# Fitting a nanobody to a YlxR domain

A surface that mixes hydrophobic side chains, charged groups and exposed backbone poses a chemical problem: a binder must cover the greasy parts without leaving polar groups buried and unpaired. Here that surface belongs to a YlxR domain-containing protein from Pseudodesulfovibrio, and the binder is a 120-residue nanobody.

Target sequence: MGGKGHQPERMCVVCRERFPKGELMRYVLPEETDGPDASPVPDPAMNRPGRGYYVCGQARCGERFPKMIVGLMKKRAR

Starting nanobody: QVQLVESGGALVQPGGSLRLSCAASGFTSDYYRMSWYRQAPGKEREWVAAIFSVGGITSYEDSVKGRFTISRDDARNTVYLQMNSLKPEDTAVYYCARLDAIGLFVTKYWGQGTQVTVSS

This is the structural model for those sequences.
Amino acid sequence: MGGKGHQPERMCVVCRERFPKGELMRYVLPEETDGPDASPVPDPAMNRPGRGYYVCGQARCGERFPKMIVGLMKKRAR
Amino acid sequence: QVQLVESGGALVQPGGSLRLSCAASGFTSDYYRMSWYRQAPGKEREWVAAIFSVGGITSYEDSVKGRFTISRDDARNTVYLQMNSLKPEDTAVYYCARLDAIGLFVTKYWGQGTQVTVSS
Repeated sequence: MGGKGHQPERMCVVCRERFPKGELMRYVLPEETDGPDASPVPDPAMNRPGRGYYVCGQARCGERFPKMIVGLMKKRAR
Repeated sequence: QVQLVESGGALVQPGGSLRLSCAASGFTSDYYRMSWYRQAPGKEREWVAAIFSVGGITSYEDSVKGRFTISRDDARNTVYLQMNSLKPEDTAVYYCARLDAIGLFVTKYWGQGTQVTVSS
């Protein structure tokens, strides 16, 4: 019977595994009013408003993340 | 060249205290998170604590809450783990880790580890 104690977890957008938030980097997508050239912004403090995605520190996830997040941003646009 | 160097590991009695240090050099990113991990004999490496690059926000694995405190000294590019009320179960190699973000590129860096042994 566990006490309290589970650190909040989030899912890595690349590997779909769950990690404590402290192991992840959050990125926030730009608002649509920021224009088509705006880029996702890293949010290490996890306090920026907006839609966030998380990526873990595994090498394969870091390699795949840029293409994936750009694809998610383009999907938002149409 | 980027580098993380841990120090401060020692043999201590149960109930004792230690402070670990992690000195960082060569990093240029403003967007990062520093963490401590530990690996006990025969077990997988596990996350222990993290401190964010902005705001001083910290987080802890539940078994160490109230006993361990992560902090940083920006002037020295050093992160600390103050460990109090140490138990035999805290015996492990402790690793410093840094998760960097430069643009869309996320990279994790590890130190070489420092041994903490809690033994009666």

Numbering is sequential along each chain and follows no antibody scheme. All structures and binding outcomes are computed estimates, and none has been measured. Each step alters the running best, initially the starting nanobody.

## 1. I57W and L99S

Q: Do I57W and L99S together favour or disfavour binding?

A: They are predicted to disfavour it strongly. Beforehand, L99 in the binder's CDR3 loop rests against target L24 and M25, while I57 in CDR2 grazes target A45. The variant cannot be placed reliably. Serine may sacrifice hydrophobic packing, but its effect cannot be separated from the tryptophan's.

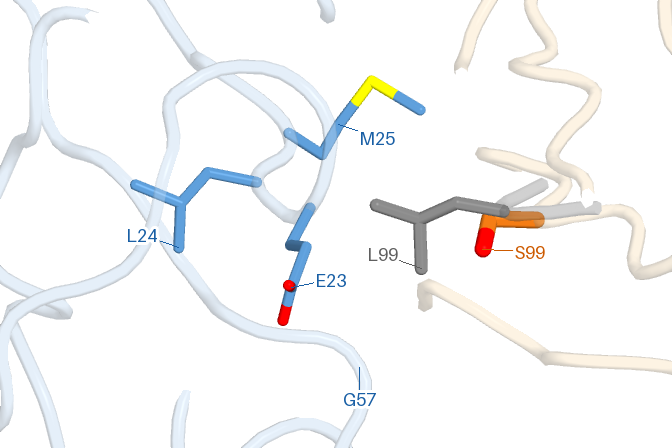
L99S near target E23, L24, M25 and G57, with the old side chain gray, the new one orange and target residues blue. Here and below, any dashes link polar atoms that lie close in one sampled model; some don't hold up in repeat predictions, and the text doesn't count them.

## 2. A101F and L104I

Q: I'm deciding whether to order the A101F, L104I variant. Does it bind better or worse than the running best?

A: Far worse; predicted binding drops. In CDR3, A101 originally meets target M25 and P42, and L104 lies against target Y27, P40, P66 and I69. No dependable pose emerges afterwards. Phenylalanine's bulk or isoleucine's different branching could spoil the fit.

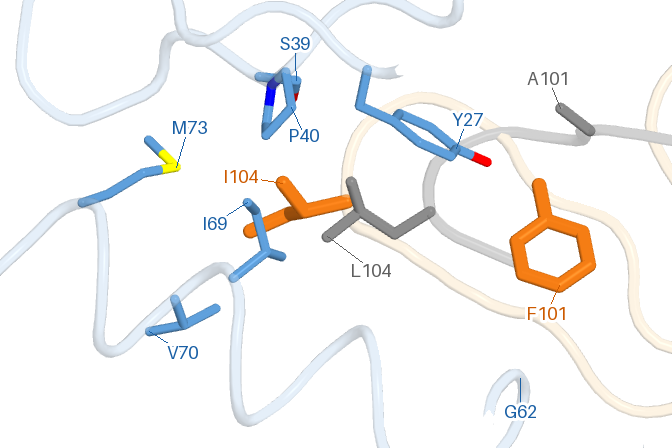
L104I and A101F, with target residues including Y27, P40 and I69.

## 3. Y32Q and F105W

Q: What is your best estimate: do Y32Q and F105W strengthen, weaken or preserve binding?

A: They weaken it greatly, by this estimate. Y32 in CDR1 only skims target M25 and P44, while F105 in CDR3 leans on target P66. The variant's placement is uncertain, so contacts cannot show whether losing one ring or enlarging the other matters more.

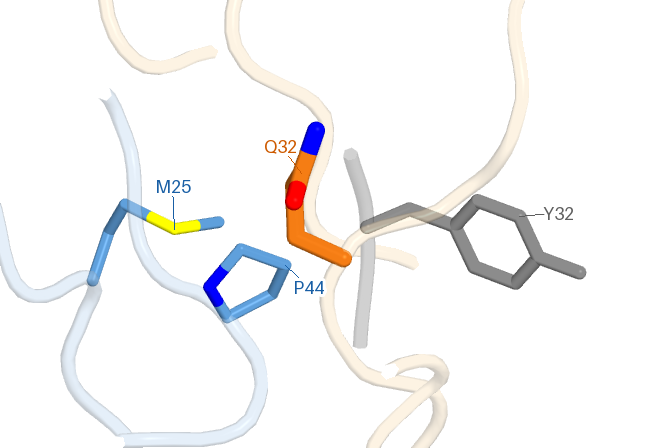
Y32Q laid onto the earlier design's pose, beside target M25 and P44.

## 4. L99V

Q: Would the L99V variant bind less well than the running best?

A: Yes, far less well in the prediction, which yields no trustworthy pose. Valine is hydrophobic but shorter than leucine, and it branches nearer the backbone. Packing against target L24 and M25 therefore seems to depend on reach and shape as well as greasiness.

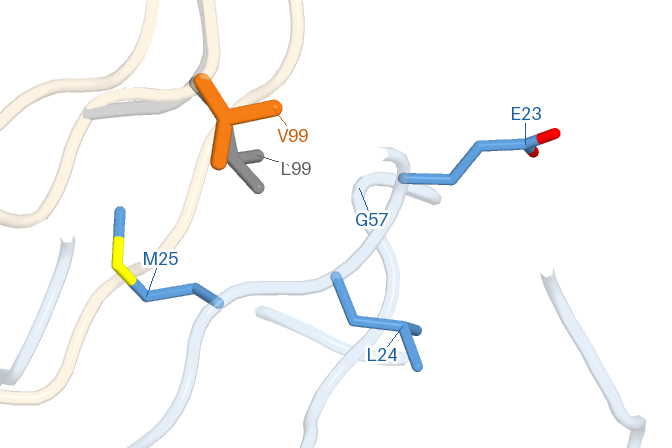
L99V beside target E23, L24, M25 and G57.

## 5. L99P and D100E

Q: Is binding favoured or disfavoured by L99P with D100E?

A: It is heavily disfavoured in the model, and the new contacts are uncertain. Proline replaces the leucine that meets target L24 and M25, and may also distort CDR3. Binder D100 only brushes target M25, though lengthening it could contribute too.

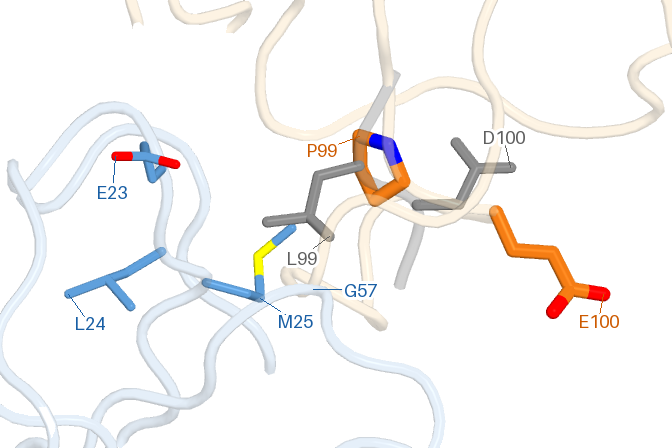
L99P and D100E laid onto the earlier design's pose, near target L24 and M25.

## 6. S35R and L99V

Q: If I order the S35R, L99V variant, should I expect better or worse binding?

A: Expect far worse. Binder S35 in CDR1 lies just within reach of target G22, where arginine might be crowded, but there is no reliable pose to check. L99V alone already gives a large predicted loss, so arginine's own effect is unknown.

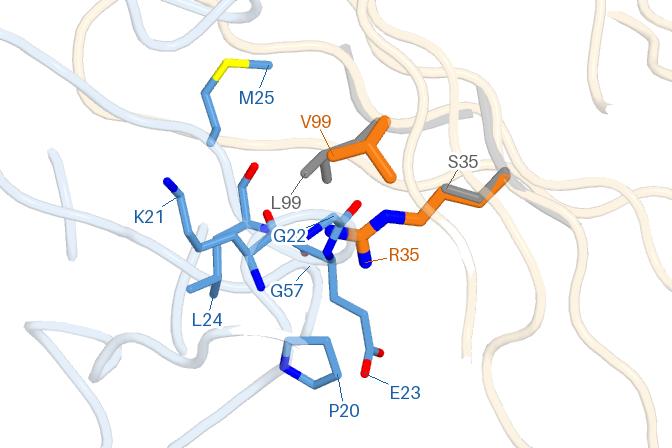
L99V and S35R laid onto the earlier design's pose, near target G22, L24 and M25.

## 7. R33K

Q: By your estimate, does R33K strengthen, weaken or preserve binding?

A: It strengthens it greatly, by this estimate. In CDR1, arginine sits against target G22 and hydrogen-bonds to the backbone of target L24 and P44. Lysine bonds to the backbone of target K21 and L24, and lies along L24 and P44. Its compact ammonium group may suit these carbonyls better than arginine's broad, flat tip. R33K joins the running best.

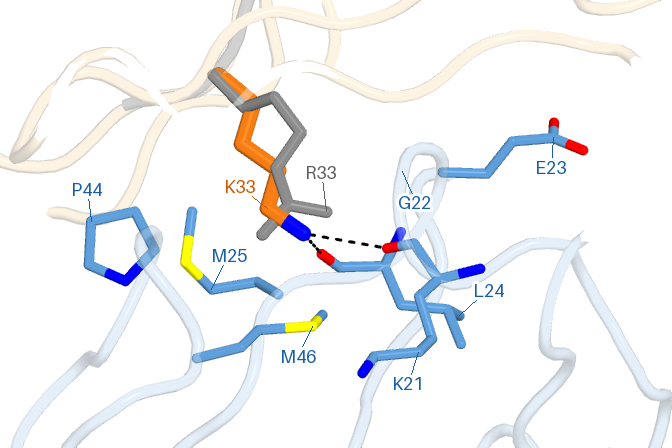
R33K among target K21, G22, L24 and P44.

## 8. V106M

Q: Would V106M leave the nanobody binding less well?

A: Yes, much less well, as modelled. Both side chains at this CDR3 position contact target M25, Y27 and V55, but with methionine, binder L99 loses its contact with target L24. The longer chain may unsettle neighbouring packing while gaining no new partner.

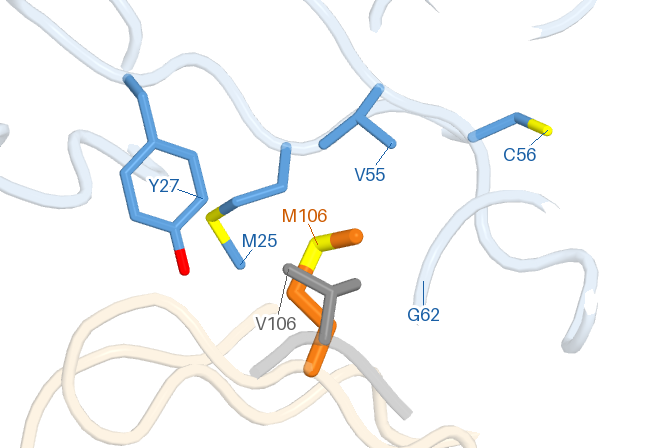
V106M against target M25, Y27 and V55.

## 9. L99Y

Q: Does L99Y favour or disfavour binding?

A: It strongly disfavours predicted binding. Tyrosine keeps leucine's partners, target L24 and M25, adds target E23, C56 and G57, and hydrogen-bonds to the backbone of target V55 and C56. These richer contacts do not explain the loss. Strain or the cost of burying a hydroxyl might outweigh them.

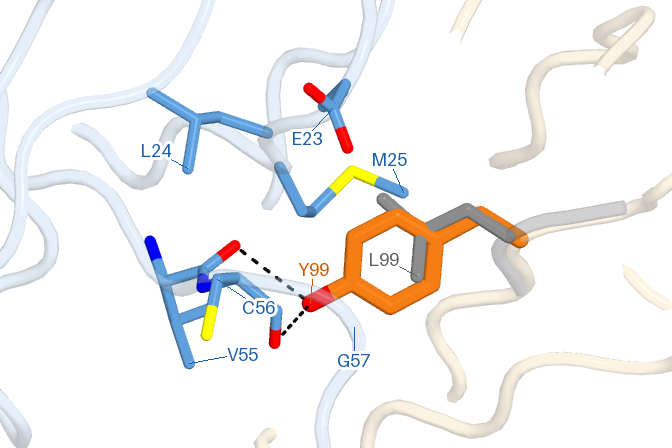
L99Y among target E23, L24, M25, V55, C56 and G57.

## 10. A101R and K108S

Q: I'm considering A101R with K108S. Does this variant bind better or worse?

A: Far worse, by the prediction, with no settled pose. Arginine puts bulk and charge where alanine meets the nonpolar target residues M25 and P42. Serine shortens the CDR3 side chain that reaches target G57. Either change could be responsible.

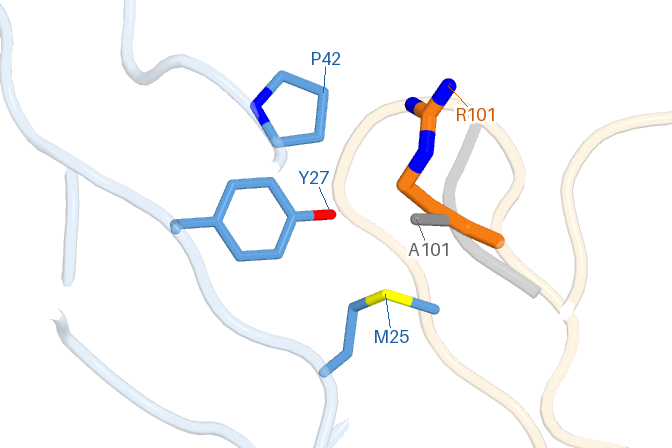
A101R beside target M25, Y27 and P42.

## 11. K33M

Q: Could you estimate whether K33M strengthens, weakens or preserves binding?

A: It preserves it, by this estimate. Methionine gives up lysine's backbone hydrogen bonds but nestles against target G22, E23 and L24, while binder F52 gains contact with target M46. Packing may compensate, and a slender chain may matter more here than charge. The running best keeps K33.

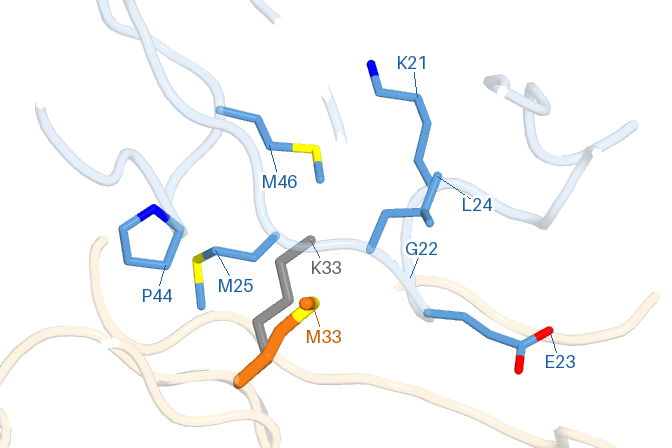
K33M among target K21, G22, E23 and L24.

## 12. K33R and F105L

Q: Would the K33R, F105L variant bind less well than the running best?

A: Yes, predicted binding falls steeply. Arginine hydrogen-bonds to the backbone of target G22, L24 and P44, and binder F52 picks up target M46. Leucine loses phenylalanine's contact with target P66 and only grazes target Y27. Step 7 suggests that restoring arginine could explain the drop by itself.

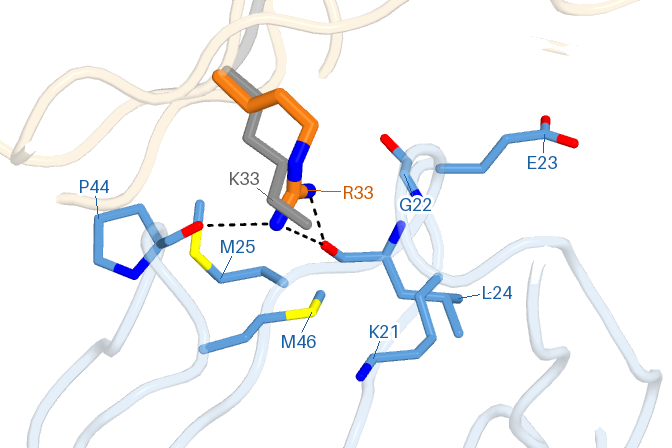
K33R among target G22, L24, P44 and M46.

## 13. Y31K and I57M

Q: Do Y31K and I57M favour or disfavour binding?

A: Together they are predicted to favour it. In CDR1, lysine keeps tyrosine's contacts with target P42 and P44. Binder position 57 trades packing against target A45 for a glancing touch on target K21. Nearby, binder F52 leaves target P44 and gains K21, G22 and M46. That rearrangement may help, but neither change can take sole credit. Both enter the running best.

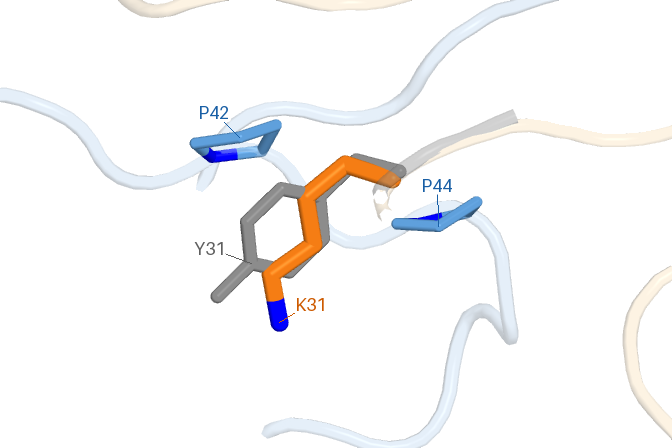
Y31K beside target P42 and P44.

## 14. K31Y, F52D and G55E

Q: Before I order K31Y, F52D and G55E together, is binding better or worse?

A: Better; predicted binding improves. The restored tyrosine still meets target P42 and P44. In CDR2, aspartate keeps target A45 and exchanges K21, G22 and M46 for P44. Glutamate reaches target A45, where glycine had no steady partner, and binder V54 gains target P44. CDR2 may now sit more snugly on this target loop. All three changes carry forward.

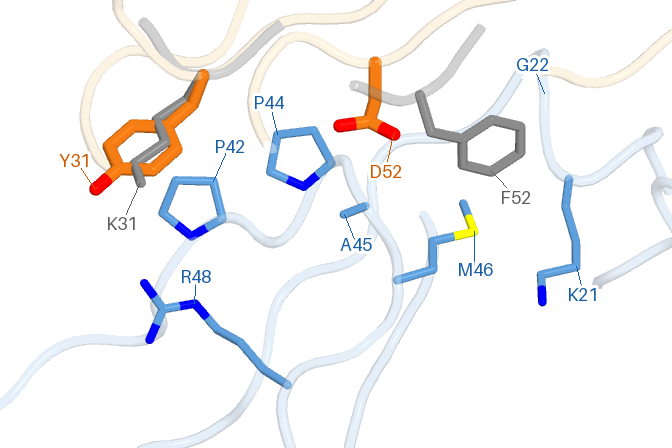
F52D and K31Y near target P42, P44, A45 and M46.

## 15. M57T

Q: Is M57T likely to strengthen, weaken or preserve binding?

A: It is estimated to preserve it. Methionine now only skims target A45, and threonine makes no lasting contact, so there seems little to lose at this edge of the interface. The running best retains M57.

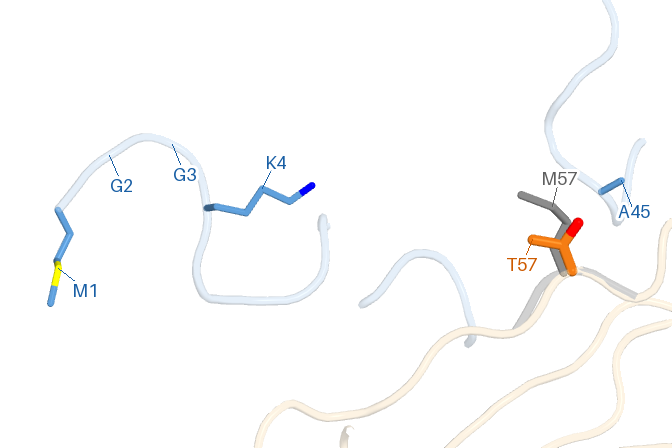
M57T with target M1, G2, G3, K4 and A45.

## 16. E55S

Q: Would the E55S variant bind less well?

A: No, about as well in the model. Glutamate rests on target A45, which serine scarcely reaches. Neither that contact nor the negative charge appears essential. E55 stays in the running best.

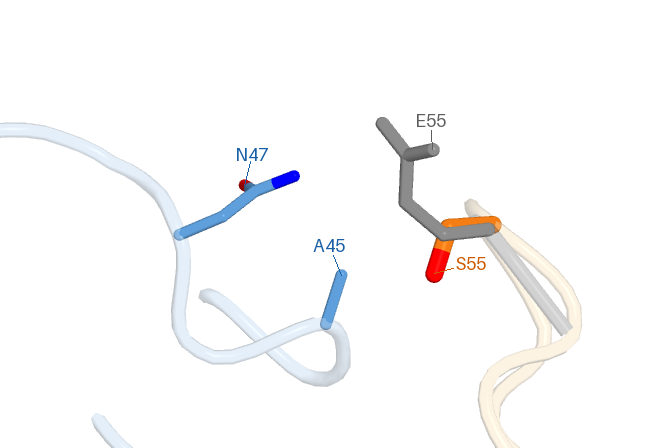
E55S beside target A45 and N47.

## 17. F105M

Q: Does F105M favour or disfavour binding?

A: It is predicted to do neither. Methionine loses the ring's contact with target P66 and only brushes target Y27. An aromatic group thus seems dispensable here, although this does not clear the tryptophan or leucine tried earlier. F105 is retained.

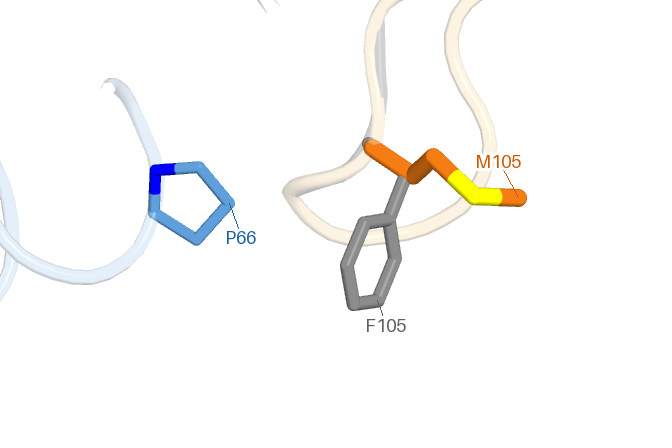
F105M beside target P66.

## 18. D52V, V54W and L104V

Q: I'm weighing an order for D52V, V54W and L104V combined. Is binding better or worse?

A: Worse; computed binding drops. Binder V52 keeps target P44 and A45, but W54 loses target P44, and binder E55 loses target A45. In CDR3, the shorter V104 retains target P40, P66 and I69 but misses Y27. Thinner packing in either loop could explain the decline.

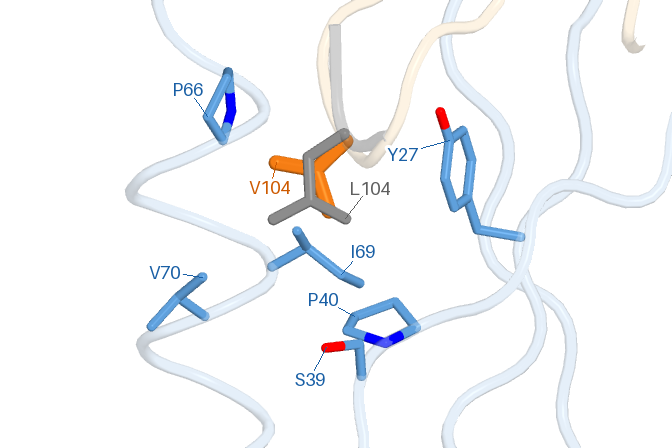
L104V among target Y27, P40, P66 and I69.

## 19. Y31V, Y32K and D52G

Q: What is your estimate for Y31V, Y32K and D52G: is binding strengthened, weakened or preserved?

A: Greatly weakened, by this estimate. Binder V31 keeps target P42 and P44, and position 32 remains marginal. Binder G52 loses target A45 and hardly reaches P44, while binder V54 and E55 lose their packing too. Glycine may loosen CDR2, but the CDR1 changes cannot be excluded.

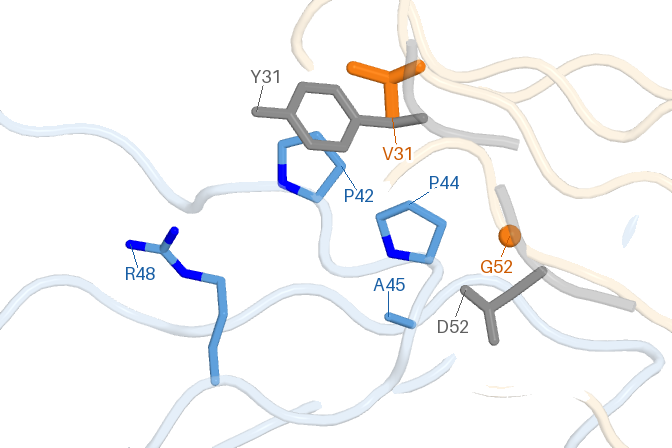
Y31V and D52G near target P42, P44, A45 and R48.

## What this target wants

The best design overall comes from step 14. It carries R33K, F52D, G55E and I57M, has a confidently modelled interface, and is predicted to bind far better than the start.

Final nanobody: QVQLVESGGALVQPGGSLRLSCAASGFTSDYYKMSWYRQAPGKEREWVAAIDSVEGMTSYEDSVKGRFTISRDDARNTVYLQMNSLKPEDTAVYYCARLDAIGLFVTKYWGQGTQVTVSS

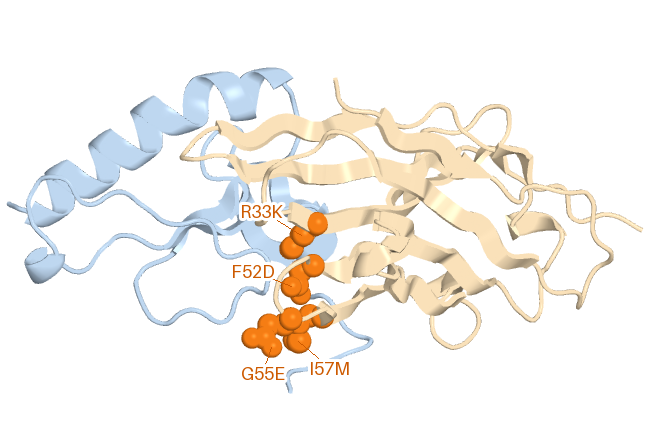
The final complex, with the target pale blue, the binder pale orange and side chains that differ from the start as orange spheres.

The predictions favour a closely fitted hydrophobic CDR3: L99 on target L24 and M25, and V106 on target M25, Y27 and V55. They also support a small A101 and a leucine at 104, though these were altered only alongside other changes. Position 105 accepts phenylalanine or methionine.

At binder position 33, they favour a slender chain, either lysine bonding to the target backbone or methionine packing beside it. Around target P42, P44 and A45, the preferred combination includes binder Y31, D52 and V54, with some latitude at 55 and 57. In the framework, Y37 and K65 hydrogen-bond to target E23 and H6 respectively, and W47 covers target Q7, P20, G22 and E23, but none of these is tested.

The predictions argue against arginine at binder position 33, methionine at 106 and every replacement tried for L99. They also warn against combinations that pull CDR2 off target P44 and A45, and against adding bulk merely to gain contacts.